The target is thioredoxin from Halobacteria.

Target sequence: MTVRLLDFHADWCGPCKTQDPILEELQEELGDAFELQKIDVDEQQDVANQYQVRSLPTLIVESDDGVVDRFVGVTQKEDLEDAISQAAAAA

Starting nanobody, numbered sequentially along the chain: EVQLVESGGGLVQAGGSLRLFCAASGFTVSDYTMAWLRQAPGKRREWVALIDTDGNTDYADSVKDRFTISRDNAKNTVSLQMNSLKPEDTAIYFCARGDGGAAILWGQGTQVTVSS

Modelled complex:
Amino acid sequence: MTVRLLDFHADWCGPCKTQDPILEELQEELGDAFELQKIDVDEQQDVANQYQVRSLPTLIVESDDGVVDRFVGVTQKEDLEDAISQAAAAA
Amino acid sequence: EVQLVESGGGLVQAGGSLRLFCAASGFTVSDYTMAWLRQAPGKRREWVALIDTDGNTDYADSVKDRFTISRDNAKNTVSLQMNSLKPEDTAIYFCARGDGGAAILWGQGTQVTVSS
């Protein structure tokens, strides 16, 4: 039912800043299809550990059934759209 | 397969010096921007120093003129010479690798404790 995009980031992460406008555009185009959750790895270390995040940015697409896709590094809108669509169709 | 292992941390008195090392495996350190980050208790990680593929270095204002980043291509290591240490330098120090603006990854860290 609910598709989530988890965006793991940190203030010291330059590539995360490159990722941000891509996520803004994705939200404008598909905003009702998924929920964006931004997770600062220094504030929510327990969540970052649960998902074993040791590289940034890390983007995880998940549904009520669990993790659907995982992307490490700056990820283009088209790949995220495809993963979100697959997660929504499987739900 | 890509791995960064920090070492050289320890307890040192204020005014003292310490040298940290980062051993890299799975890649060649001169092909990437390499950096040191640190995290003091209860705080967010902050950037400390970097060395790019051309050998250019940059430092946070708080450590400028006291810390020196260098790399040893023969040993595939990066090091951080820390002089004139202050209690506020107490932190876990992490070695990090950039990937052309695409990603950053980091090692397990090494503890540095500076006593007054």

Every structure and every verdict on binding here comes from computer prediction, not from measurement.

## Round 1: A102G

With A102G in the nanobody's CDR3, predicted affinity falls. A102 forms a backbone-to-backbone hydrogen bond with the target's V74, while the mutant cannot be placed reliably. Glycine could make the same bond, so the likely cost is a floppier loop.

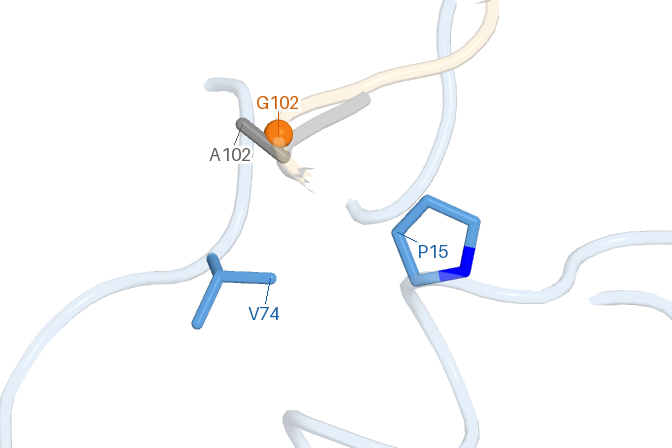
A102G near target P15 and V74, with the old side chain in gray, the new in orange and target residues in blue. The close-ups each come from a single predicted structure, whose polar contacts are dashed; only those that persist from model to model count as bonds in the text.

## Round 2: G101Y and A103P

Together, the CDR3 mutations G101Y and A103P are predicted to diminish binding sharply. G101 grazes target P15, T18 and V74, and A103 grazes P15, S55, L56, P57 and G73. The mutant has no dependable pose. Tyrosine's bulk or proline's rigid backbone could be responsible.

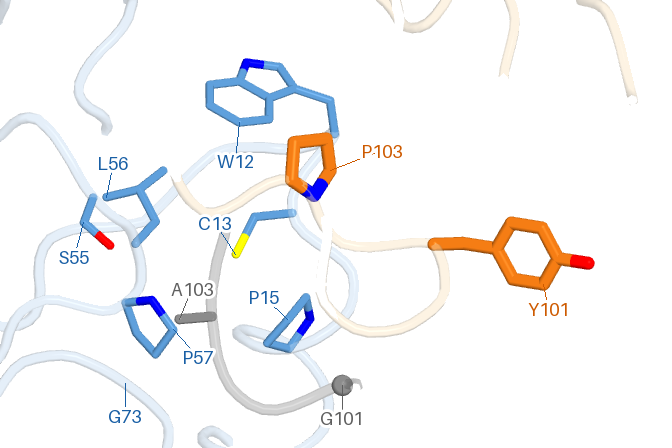
G101Y and A103P, laid onto the earlier pose, with target W12, C13, P15 and S55 to P57.

## Round 3: G101I

Predicted affinity falls with G101I alone. Isoleucine still only brushes target P15 and V74, and the light touch on T18 is gone. Its branched side chain probably restricts the loop without adding useful packing.

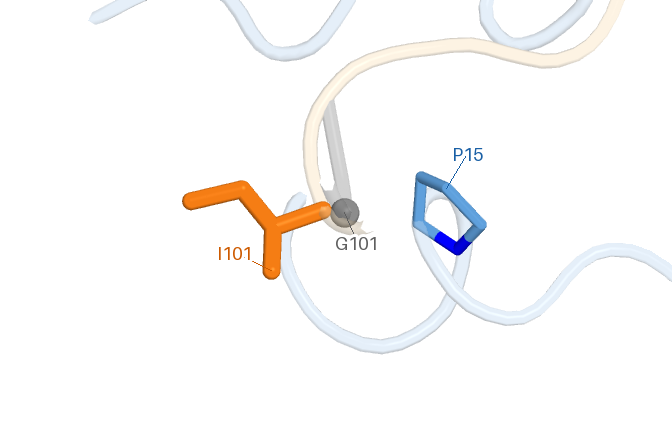
G101I beside target P15.

## Round 4: G101I and L105V

Pairing G101I with L105V makes predicted affinity fall steeply. The binder's L105 rests against target S55, but the double mutant's placement is uncertain. The drop exceeds that for G101I alone, suggesting that the shorter valine adds to the damage.

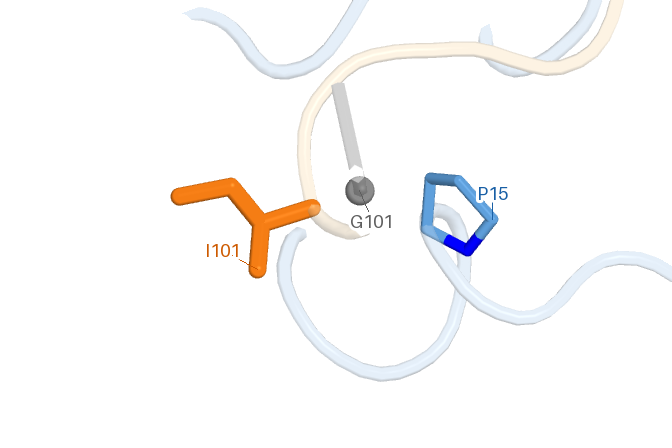
G101I from this pair, next to target P15.

## Round 5: I104T and L105D

I104T with L105D is predicted to diminish binding greatly. The binder's I104 lies against target W12, C13 and P15, the thioredoxin active-site motif, while its backbone hydrogen-bonds to S55 and L56. No reliable complex emerges for the mutant. Making both side chains polar plausibly sacrifices hydrophobic packing.

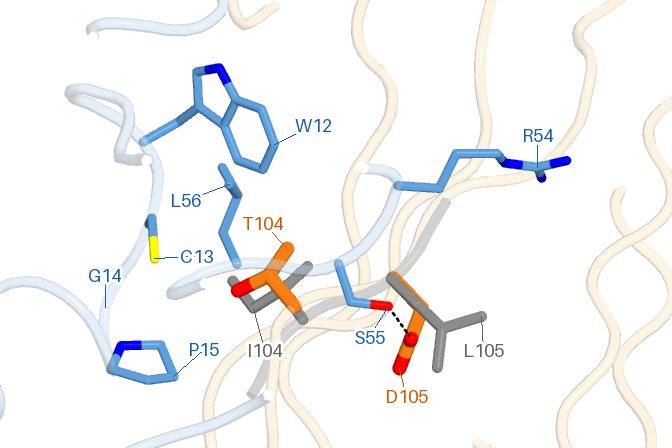
I104T and L105D with target W12 to P15 and R54 to L56.

## Round 6: I104Y

I104Y brings a large fall in predicted affinity. Isoleucine's fit against target W12, C13 and P15 gives way to an unresolved binding mode. The aromatic ring is probably too big for this niche.

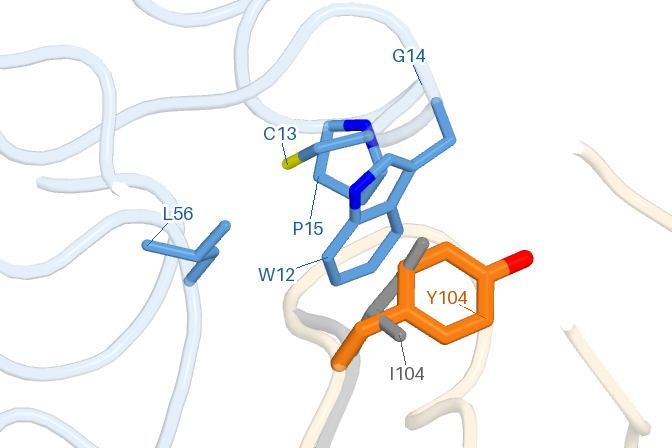
I104Y with target W12 to P15 and L56.

## Round 7: I104S and L105N

For I104S plus L105N, predicted affinity falls a long way, and no trustworthy pose is found. Neither replacement is charged, so this result hints that losing nonpolar surface against target W12, C13, P15 and S55 is costly in itself.

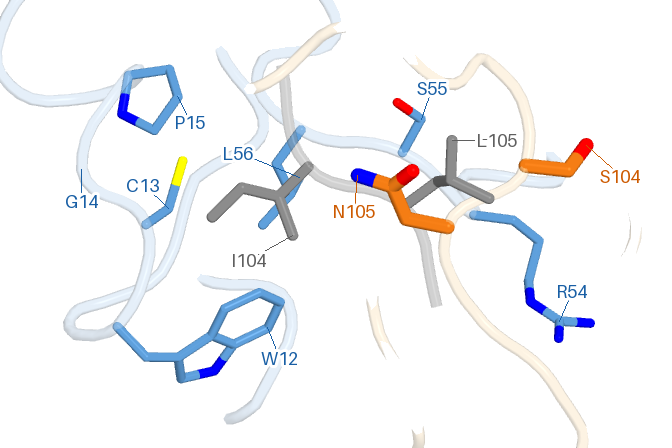
I104S and L105N, overlaid on the earlier pose, with target W12 to P15 and R54 to L56.

## Round 8: I104V

I104V is predicted to diminish binding. Valine keeps target W12, P15 and the backbone bond to L56, but loses the C13 contact and the hydrogen bond to S55. One carbon shorter than isoleucine, it seems to underfill the site. The starting design remains the running best.

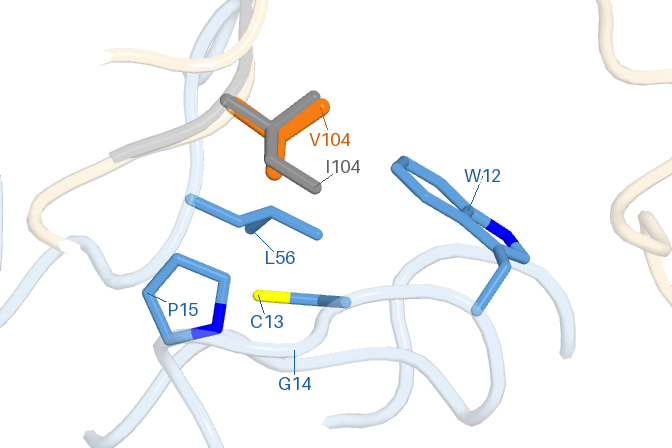
I104V beside target W12 to P15 and L56.

## Round 9: D31T and L105Y

With D31T in CDR1 and L105Y in CDR3, predicted affinity rises. Position 31 has no lasting target contact before or after. Tyrosine keeps leucine's contact with target S55 and also reaches V72, a nonpolar partner suited to its ring. That is a plausible source of the gain, though neither mutation is tested alone. Both enter the running best.

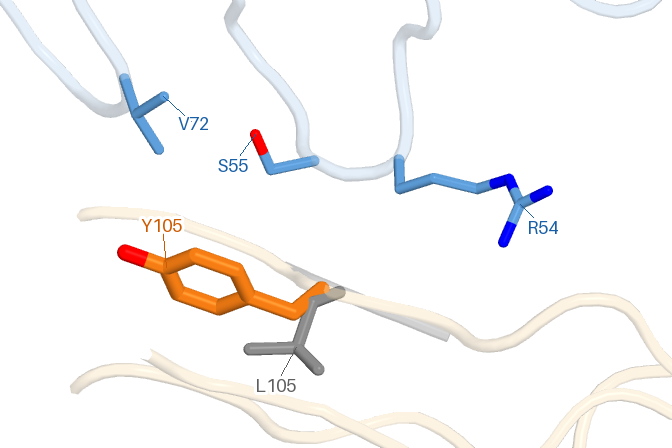
L105Y with target R54, S55 and V72.

## Round 10: I104Y and Y105E

Combining I104Y and Y105E is predicted to diminish binding severely. The running best uses these positions to cover target W12, C13, P15, S55 and V72, whereas the mutant has no convincing placement. I104Y was already very costly alone, so glutamate's share is unknown.

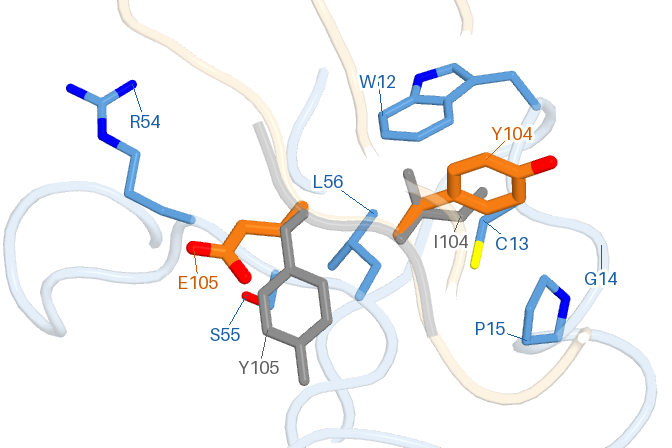
I104Y and Y105E with target W12 to P15 and R54 to L56.

## Round 11: A102R

A102R is predicted to boost binding. Arginine keeps alanine's backbone bond to target V74 and shows no new contact at this stage, so the contacts do not explain the gain. A positive charge may suit this acidic target. R102 joins T31 and Y105 in the running best.

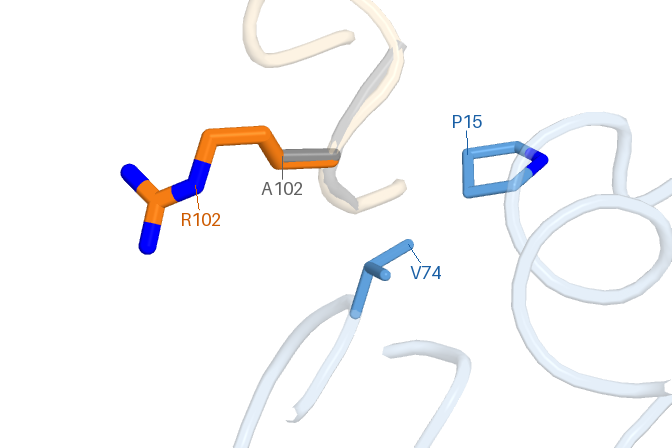
A102R near target P15 and V74.

## Round 12: I104V

On this background, I104V lowers predicted affinity. Target W12, P15 and the L56 backbone bond are retained, but C13 is out of reach. Its loss here and in round 8 suggests that isoleucine's extra carbon matters.

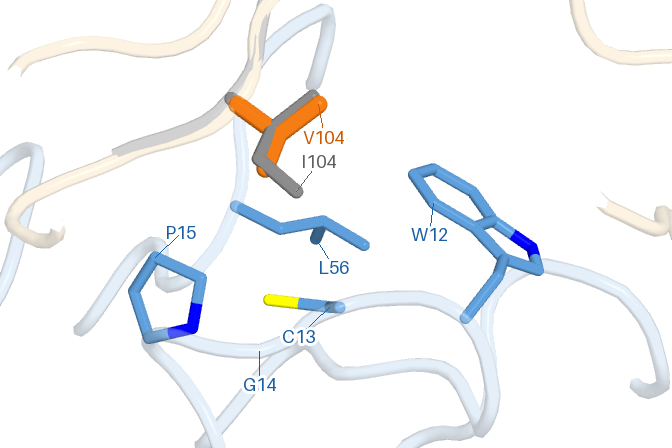
I104V with target W12 to P15 and L56.

## Round 13: A103R

Predicted affinity falls markedly with A103R. Alanine lightly touches target P15, L56, P57 and G73, while arginine presses against G73 alone. The binder's I104 gains a backbone hydrogen bond to S55, but Y105 loses target V72. The long side chain seems to shift the loop in a space better suited to a small residue.

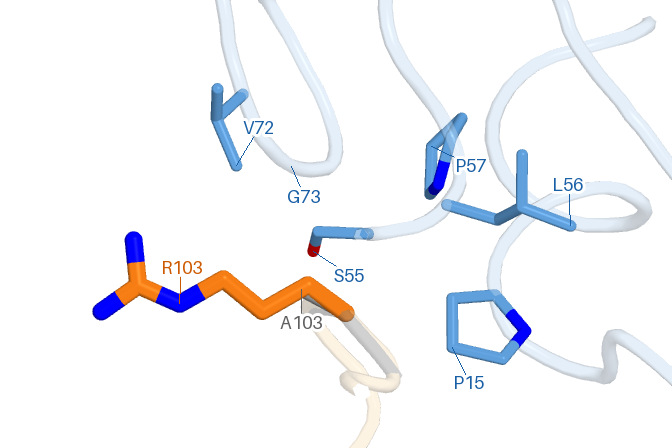
A103R among target P15, S55, L56, P57, V72 and G73.

## Round 14: R102D and I104V

R102D together with I104V is predicted to diminish binding. D102 keeps the backbone bond to target V74 and adds a side-chain hydrogen bond to that residue's backbone, while V104 lacks the C13 contact. Since I104V alone causes a similar fall, the charge reversal cannot be judged separately.

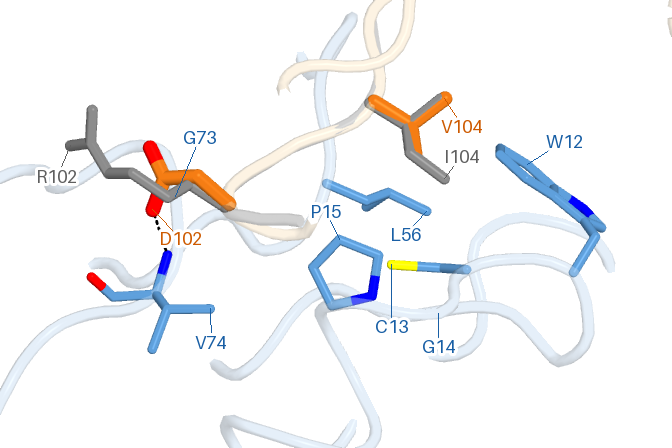
R102D and I104V with target W12 to P15, L56, G73 and V74.

## Round 15: G98L and G100Q

Predicted affinity rises when CDR3 takes G98L and G100Q. Neither position touches the target consistently, before or after, so direct contacts offer no explanation. Replacing glycines may steady the loop in its bound shape. Both mutations are carried into the running best.

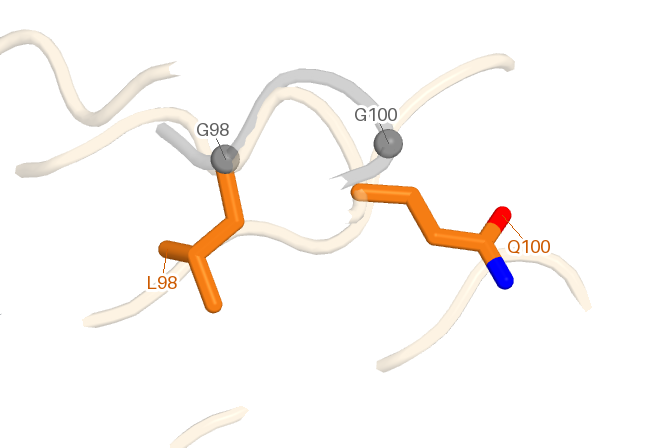
G98L and G100Q, with no target residue near enough to draw.

## Round 16: I104V and Y105W

With I104V and Y105W, predicted affinity falls heavily. Tryptophan contacts target S55 and V72 as tyrosine does, but valine misses C13. The binder's R102 also loses a hydrogen bond to the V72 backbone that is present in the running best. The drop is larger than for I104V alone on earlier backgrounds, so the bigger ring may disturb its neighbors.

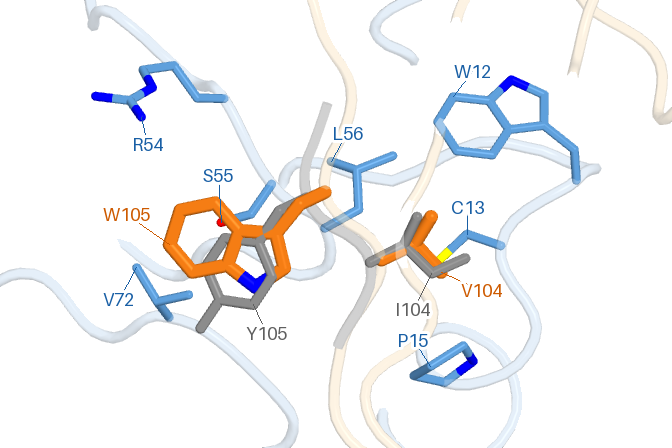
I104V and Y105W with target W12, C13, P15, R54 to L56 and V72.

## What this target wants

The best design overall comes from round 15 and carries D31T, G98L, G100Q, A102R and L105Y. It has a confidently modelled interface and is predicted to bind far better than the start.

Final sequence: EVQLVESGGGLVQAGGSLRLFCAASGFTVSTYTMAWLRQAPGKRREWVALIDTDGNTDYADSVKDRFTISRDNAKNTVSLQMNSLKPEDTAIYFCARLDQGRAIYWGQGTQVTVSS

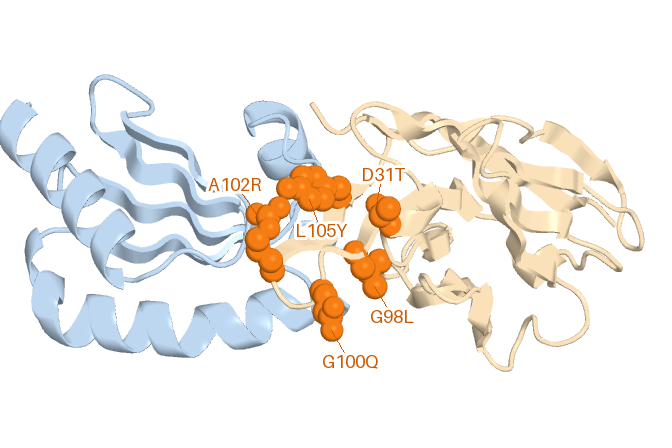
The whole final complex, with the target pale blue, the binder pale orange and side chains that differ from the start as orange spheres.

Framework residues, none of them mutated here, carry much of the modelled interface. The binder's L37, R45, W47 and W106 gather around target W12, and W106 also covers V53 to L56. R44 forms salt bridges with target D11, D40 and E43, as R45 does with D42. The binder's Q39 hydrogen-bonds to target Q45, and Q108 leans on R54. The pattern suggests hydrophobic cover for W12 and positive charge for the acidic patch beside it.

In CDR3, the predictions favor isoleucine at 104, against target W12, C13 and P15, with its backbone bonded to L56. They favor tyrosine at 105, spanning S55 and V72, and arginine at 102, bonding to the backbones of V72 and V74. Positions 101 and 103 fare best as glycine and alanine. L98 and Q100 are favored as a pair, and T31 only in the company of Y105.

The predictions disfavor glycine at 102, bulk at 101 or 103, a shorter or aromatic residue at 104, and polar pairs at 104 and 105.